# Fitting a nanobody to a Pseudomonas DUF7683 protein

The surface this nanobody covers on its target, a DUF7683 domain-containing protein from Pseudomonas, combines loops rich in acidic residues and tyrosines with a hydrophobic patch on neighbouring strands. All structures and binding outcomes here come from a prediction model, not from measurement.

Target sequence: MKHKIMGVVDGDDFATYETTLGIDGEALAKIMNWSQKEDHLYDYELSAAQIEALEKACSIELPRNLLLFLTSSN

Starting nanobody: EVQLVESGGGVVQPGGSLRLSCAASGFPFSSSTMSWVRQAPGKGPEWVSWITGFSGRTFYADSVKGRFTISRDNSKNTLYLQMNSLRPEDTALYYCARDRPYADEMTILYSSQGTLVTVSS

Here is the predicted structure of the unmutated complex.
Amino acid sequence: MKHKIMGVVDGDDFATYETTLGIDGEALAKIMNWSQKEDHLYDYELSAAQIEALEKACSIELPRNLLLFLTSSN
Amino acid sequence: EVQLVESGGGVVQPGGSLRLSCAASGFPFSSSTMSWVRQAPGKGPEWVSWITGFSGRTFYADSVKGRFTISRDNSKNTLYLQMNSLRPEDTALYYCARDRPYADEMTILYSSQGTLVTVSS
């Protein structure tokens, strides 16, 4: 399971930023407030609190000038 | 349990308006990217519109731009589609769905019967 952050310039519908998260699925599910296995099948826009939590959990810096989405794949 | 329940369909004359609603439960609606998809008789599914989670940014197929407006009320876990200036070619079964606009492959949760919109004179 790979988890990616996709960044989109406000007003565009395509991503111009992408990074792969190094995070275990249980930690990610807590940050995303997922309660069902199927929840990982979809894309989510990240809130400011979720961005901060991911930055801390993964020791990374995420661009705040973009709309950020979490997407997951096998 | 994830549930998506559509309502607001019906029969309307060309040029008329309808407002569709989609009541959502069982998942984090406010962060979820959501879409409307329609399927006309004898045709495959057609993506109509999608909306981001918190920021509420909207996107439309060319065939509906300027006529349809997607919106959401995150406090009510409800997605909407306002359809104006309806045409006979808008006749279809309309579904709301959780979307994956940035995934490598498309997966749409399809747990509802949809709501039928018929546009005829």
């Amino acid at each position: 399971m790979k988890h990616k952050i996709m960044g989109v310039v406000d007003g565009d519908d395509f991503a111009t930023y992408e990074t792969t998260l190094g995070i275990d699925g249980e930690a990610l599910a807590k940050i995303m407030n997922w309660s069902q296995k199927e929840d990982h099948l979809y894309d989510y826009e990240l809130s400011a609190a979720q961005i901060e939590a991911l930055e801390k959990a993964c020791s990374i810096e995420l661009p705040r000038n973009l709309l950020l989405f979490l997407t997951s794949s096998n | 349990e994830v549930q998506l329940v559509e309502s607001g369909g019906g029969v309307v004359q060309p040029g008329g308006s309808l407002r569709l609603s989609c009541a959502a439960s069982g998942f984090p609606f406010s962060s979820s990217t959501m879409s409307w998809v329609r399927q006309a008789p004898g045709k495959g599914p057609e993506w109509v519109s999608w909306i981001t989670g918190f920021s509420g940014r909207t996107f439309y197929a060319d065939s509906v731009k300027g006529r349809f407006t997607i919106s959401r009320d995150n406090s009510k876990n409800t997605l909407y589609l306002q359809m104006n200036s309806l045409r006979p070619e808008d006749t279809a079964l309309y579904y709301c769905a959780r979307d994956r606009p940035y995934a490598d492959e498309m997966t749409i949760l399809y747990s509802s019967q949809g709501t039928l919109v018929t546009v005829s004179s």

Numbering runs sequentially along each chain and follows no antibody scheme. Each design makes its swaps in the current lead, the best nanobody so far. Residues belong to the nanobody unless marked as the target's.

## Thr52Lys/Asp99Val

Thr52 rests on target Phe69, and Asp99 shares a backbone hydrogen bond with target Asp43. What happens with lysine and valine in their places?

Prediction: The design comes out far behind the start, which stays the current lead. No reliable binding pose emerges, so contacts cannot show which swap is responsible.

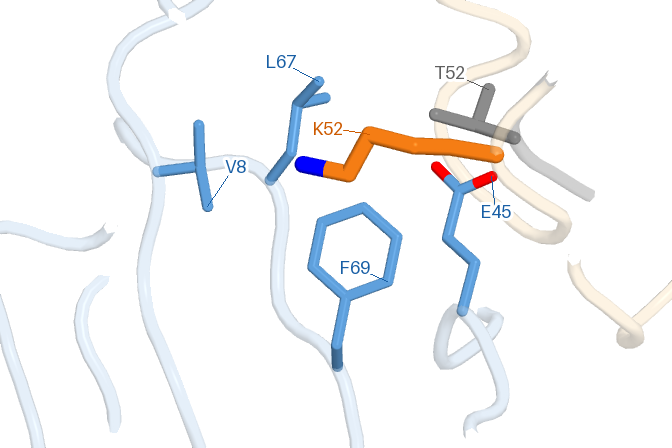
Thr52Lys overlaid on the earlier pose, with the old side chain gray, the new one orange, and target residues including Glu45 and Phe69 blue. Only one of the repeated predictions is pictured each time, with dashes for its possible hydrogen bonds; some don't hold up in repeat predictions, and the text doesn't count them.

## Ser55Phe/Arg100Leu

Ser55 hydrogen-bonds to target Glu45, while Arg100 lies against target Leu41 and Tyr42. How do two hydrophobic replacements fare?

Prediction: They are far inferior by the score, and the nanobody cannot be placed with confidence. Neither new side chain can form hydrogen bonds, a possible handicap beside these polar loops.

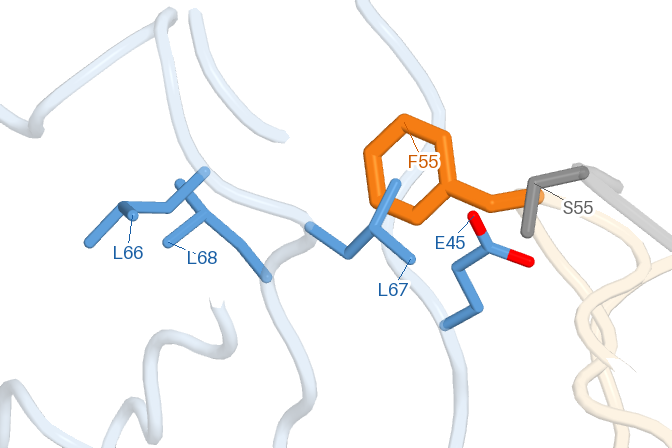
Ser55Phe overlaid on the earlier pose, near target Glu45 and Leu67.

## Tyr102Phe

Tyr102 sits on target Met6, Val8 and Phe69, its backbone bonded to target Asp43. What does removing its hydroxyl do?

Prediction: This design comes out ahead and becomes the current lead. Phe102 keeps those contacts and adds packing against target Asp43 and Thr71. A plain aromatic ring probably suits this largely hydrophobic patch, where a hydroxyl is costly to bury.

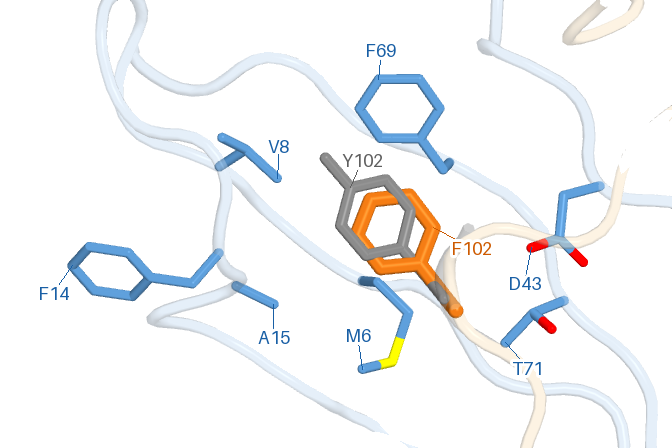
Tyr102Phe among target Met6, Val8, Asp43, Phe69 and Thr71.

## Arg100Leu

In the current lead, Arg100 hydrogen-bonds to the backbone of target Leu41. What does leucine do here on its own?

Prediction: The design falls far behind, with no dependable pose. This swap alone is enough for a large loss, plausibly because leucine lacks arginine's reach, hydrogen-bond donors and positive charge.

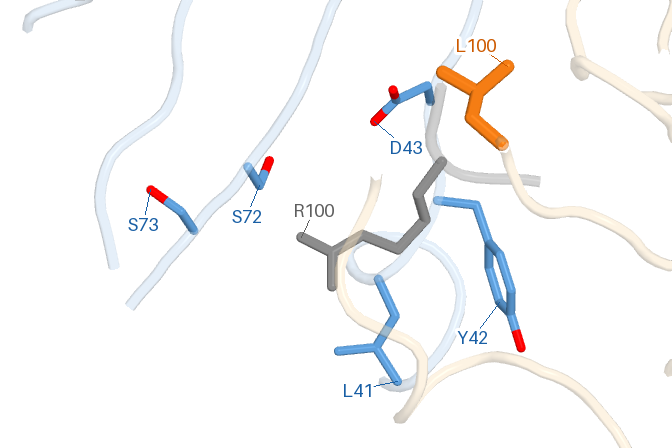
Arg100Leu overlaid on the earlier pose, near target Leu41, Tyr42 and Asp43.

## Phe54Arg/Glu105Thr

Phe54 lies across target Glu45, Leu46 and Ser47, whereas Glu105 has no lasting contact. How do arginine and threonine compare?

Prediction: By the score, the pair is far inferior, and its placement is uncertain. Arginine may be a poor substitute for a flat ring even beside an acidic residue, though the swaps are not separated.

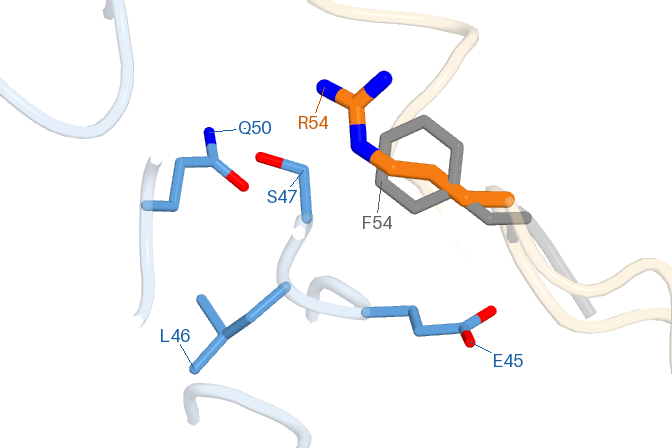
Phe54Arg beside target Glu45, Leu46 and Ser47.

## Ser31Asn/Thr52Asp

Ser31 touches target Tyr44 and pairs backbones with target Glu45, while Thr52 meets target Phe69. What follows from asparagine and aspartate?

Prediction: The design comes out far behind. Asn31 adds hydrogen bonds to target Glu45 and Gln50, but Asp52 brings a negative charge close to that same glutamate, and Thr33 loses its bonds to target Asp43. Repulsion may be unsettling the interface.

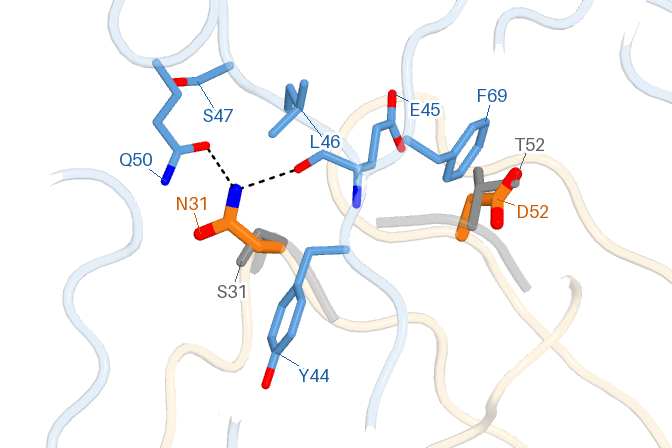
Ser31Asn/Thr52Asp near target Tyr44, Glu45, Gln50 and Phe69.

## Ala103Asp/Asp104Gly

Ala103 grazes target Asp43 and Thr71, and Asp104 has no steady partner. What if the aspartate moves back one position, with glycine following it?

Prediction: The result is far inferior by the score. Neither new residue holds a contact, Phe102 leaves target Thr71, and Ser32 leaves target Tyr44. A carboxylate nearer target Asp43 is one plausible cause.

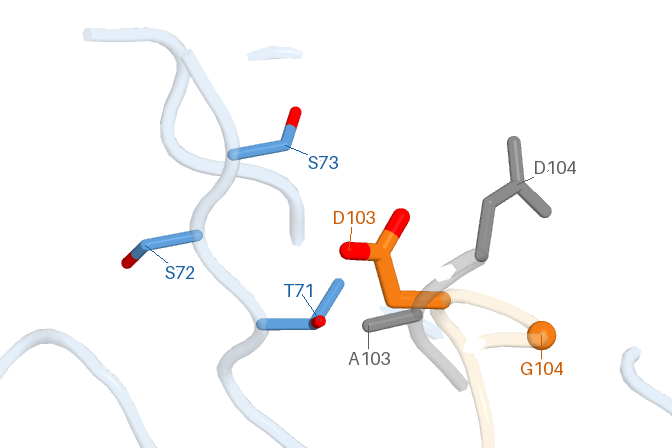
Ala103Asp/Asp104Gly near target Thr71, Ser72 and Ser73.

## Ser31Asn/Phe54Ala

Ser31 meets target Tyr44 and Glu45, and Phe54 covers target Glu45 through Ser47. How does enlarging one and shrinking the other turn out?

Prediction: This design comes out behind. Asn31 again adds hydrogen bonds, while Ala54 keeps only the backbone bond to target Glu45. The lost ring packing probably outweighs the polar gains.

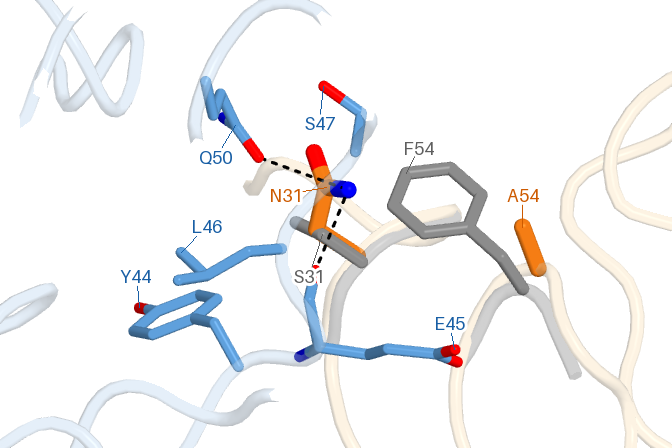
Ser31Asn/Phe54Ala beside target Tyr44, Glu45, Leu46, Ser47 and Gln50.

## Thr33Trp/Arg100Asn

Thr33 bonds to the backbone of target Asp43 and touches target Phe69; Arg100 bonds to target Leu41. What do tryptophan and asparagine bring?

Prediction: They leave the design far behind, without a trustworthy pose. Tryptophan may be too bulky, asparagine too short, or both.

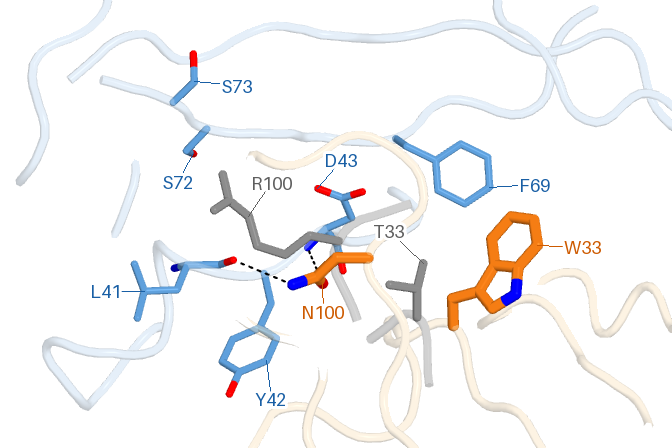
Thr33Trp/Arg100Asn near target Leu41, Asp43 and Phe69.

## Phe54Tyr/Asp104Gly

Phe54 spans target Glu45, Leu46 and Ser47, while Asp104 makes no consistent contact. What comes of adding a hydroxyl and removing a carboxylate?

Prediction: The design is superior by the score, and both swaps pass into the current lead. Tyr54 preserves the ring's contacts, Gly104 stays free of the target, and Phe59 gains contact with target Asp12. Less negative charge may help, but neither swap can be credited alone. Gly104's presence here suggests that Asp103 drove the earlier loss.

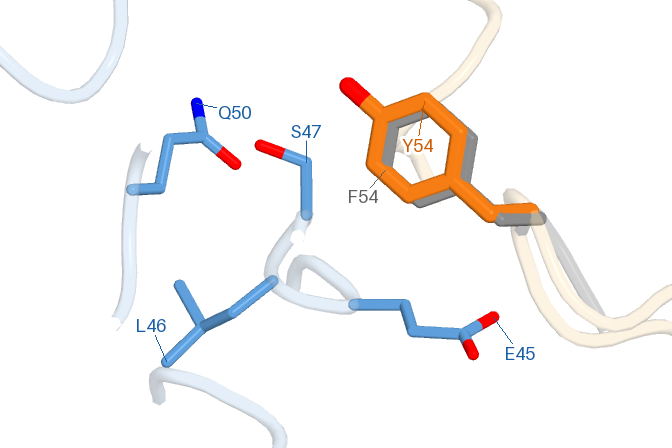
Phe54Tyr beside target Glu45, Leu46 and Ser47.

## Phe59Arg

Phe59 now leans on target Asp12 and Asp13. How does a positive side chain fare beside these acids?

Prediction: It comes out far behind. Arg59 forms a salt bridge with target Asp13, but Thr33 loses a hydrogen bond to target Asp43 and its packing on target Asp43 and Phe69. The new charge pair seems to cost a more valuable fit elsewhere.

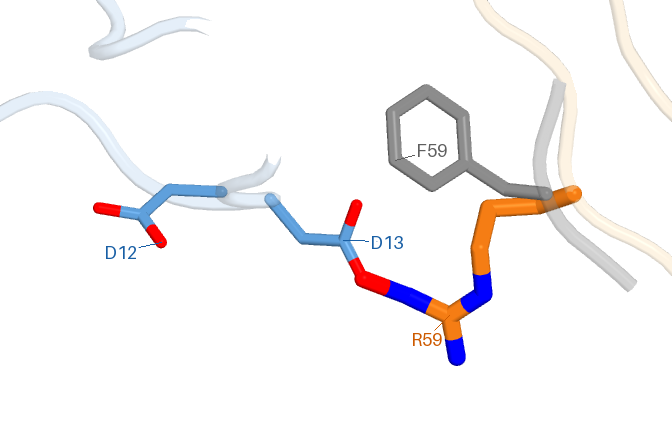
Phe59Arg beside target Asp12 and Asp13.

## Thr33Gln/Arg100Lys

Thr33 bonds to the target's backbone at Asp43, and Arg100 now does so at target Leu41 and Ser72. What happens when both swaps preserve polarity and charge?

Prediction: The design is far inferior by the score. Lys100 keeps arginine's bonds and adds others, including a salt bridge to target Asp43, but Gln33 loses threonine's hydrogen bonds. That points toward position 33, without clearing lysine.

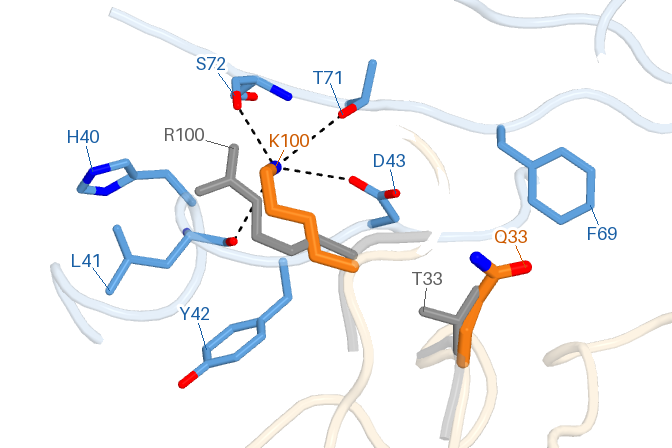
Thr33Gln/Arg100Lys near target Leu41, Asp43, Phe69 and Ser72.

## Ser32His/Gly56His

Ser32 brushes target Asp43 and Tyr44, and Gly56 has no regular partner. What is the effect of two histidines?

Prediction: The pair lands far behind, and no clear pose forms. Crowding at position 32 or lost backbone freedom at position 56 could be responsible.

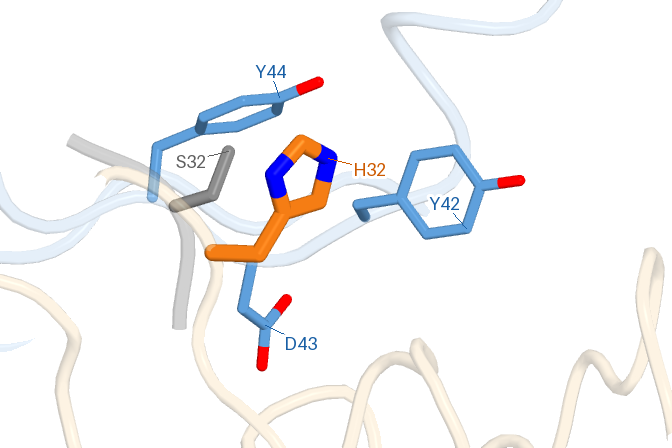
Ser32His near target Tyr42, Asp43 and Tyr44.

## Arg100Tyr

Arg100 reaches the backbone of target Leu41 and Ser72. How does tyrosine, another large hydrogen-bond donor, compare?

Prediction: Tyrosine is far inferior by the score and yields no convincing pose. A rigid, neutral ring probably cannot stand in for a flexible, positive side chain.

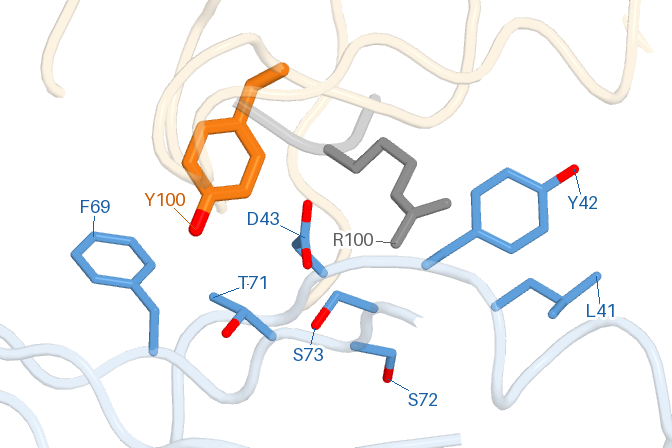
Arg100Tyr near target Leu41, Tyr42, Asp43 and Ser72.

## Arg100Pro/Leu109Ala

Arg100 bonds to target Leu41 and Ser72, while Leu109 only skims target Tyr42. Where do proline and alanine leave the design?

Prediction: It comes out far behind, its placement unresolved. Proline removes arginine's donors and constrains the loop, a likely cause, although Ala109 may contribute.

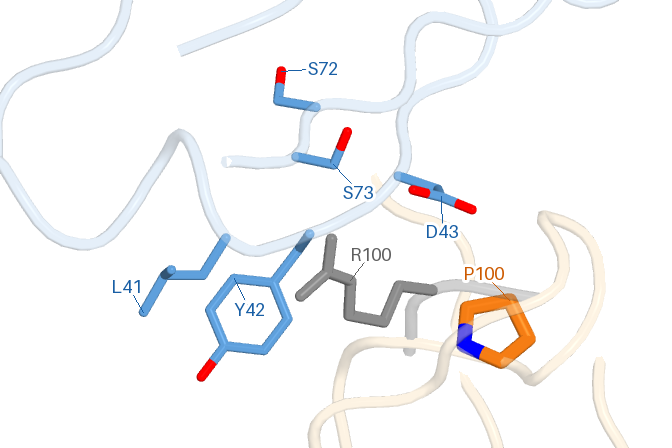
Arg100Pro overlaid on the earlier pose, near target Leu41 and Ser72.

## Tyr54Phe/Pro101Val

Tyr54 covers target Glu45 through Ser47, and Pro101 presses on target Asp43. What happens when phenylalanine returns alongside a valine?

Prediction: By the score, this design is far inferior. Phe54 keeps the same contacts and Val101 makes a backbone bond to target Asp43, but neither Val101 nor Phe102 packs against that aspartate. Since Phe54 served in earlier leads, losing proline's rigidity is the likelier cause.

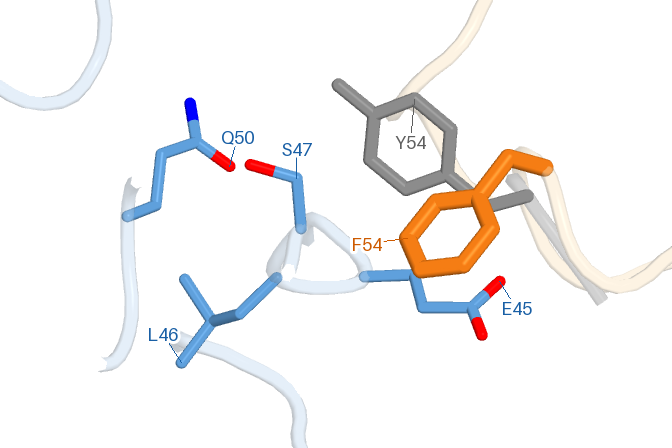
Tyr54Phe beside target Glu45, Leu46 and Ser47.

## Glu105Arg/Met106Gln

Neither Glu105 nor Met106 touches the target consistently. What do arginine and glutamine do here?

Prediction: The design comes out ahead and becomes the current lead. The new residues also lack steady contacts, but Arg57 gains packing on target Asp10 and Ala103 a backbone bond to target Asp43. Direct contacts do not explain the gain; a more positive loop may complement the acidic target from a distance.

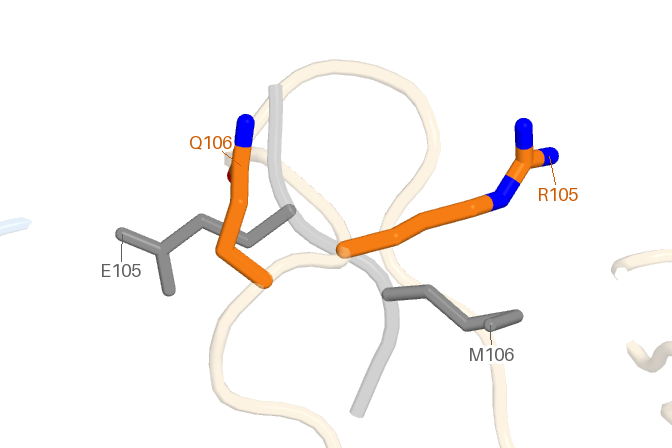
Glu105Arg/Met106Gln, with no target residue close enough to draw.

## Ser32Arg

Ser32 sits against target Tyr44 in the current lead. How does an added positive charge fare here?

Prediction: The swap is far inferior by the score, with no reliable pose. As with histidine, the side chain may be too large for the space.

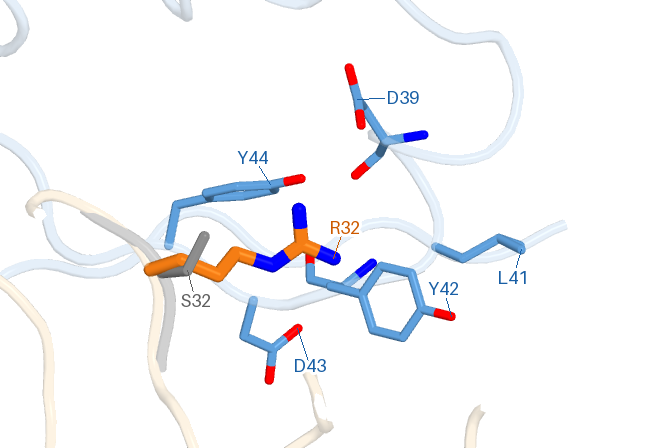
Ser32Arg overlaid on the earlier pose, near target Asp39, Asp43 and Tyr44.

## Phe54Tyr/Tyr102Phe/Asp104Gly/Glu105Arg/Met106Gln

The best design overall carries these five swaps. It comes out far ahead of the start in the prediction, with a confidently modelled interface.

Final nanobody: EVQLVESGGGVVQPGGSLRLSCAASGFPFSSSTMSWVRQAPGKGPEWVSWITGYSGRTFYADSVKGRFTISRDNSKNTLYLQMNSLRPEDTALYYCARDRPFAGRQTILYSSQGTLVTVSS

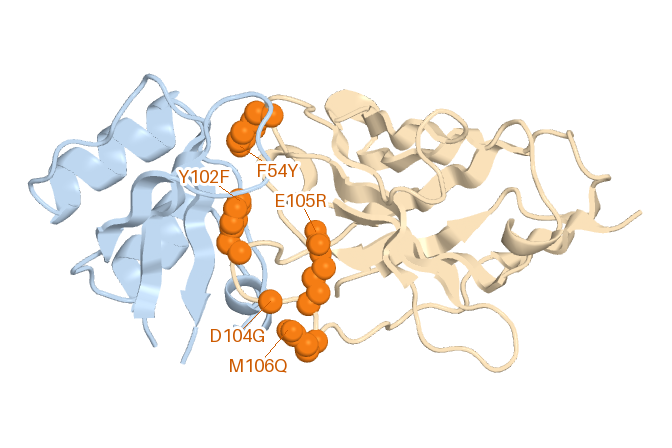
The final complex, with the target pale blue, the nanobody pale orange, and side chains that differ from the start as orange spheres.

## What this target wants from a binder

The predictions favor a close grip on the target loop from Leu41 to Ser47. Ser31, Thr33 and Asp99 pair with its backbone, while Gly53, Tyr54 and Ser55 hydrogen-bond to target Glu45. Arg57 and Arg98 form salt bridges with target Asp10 and Asp39, respectively.

Predicted binding is best with aromatic rings at positions 54 and 59, phenylalanine at 102 on the hydrophobic strands, arginine at 100 and proline at 101. Small side chains appear to suit positions 32, 33 and 52, and less negative charge at 104 and 105 may help.

The predictions argue against extra bulk at those small positions, acids at 52 or 103, and replacing Arg100. Even on this acidic surface, a new salt bridge is not expected to strengthen binding if it costs Thr33 its hold on target Asp43.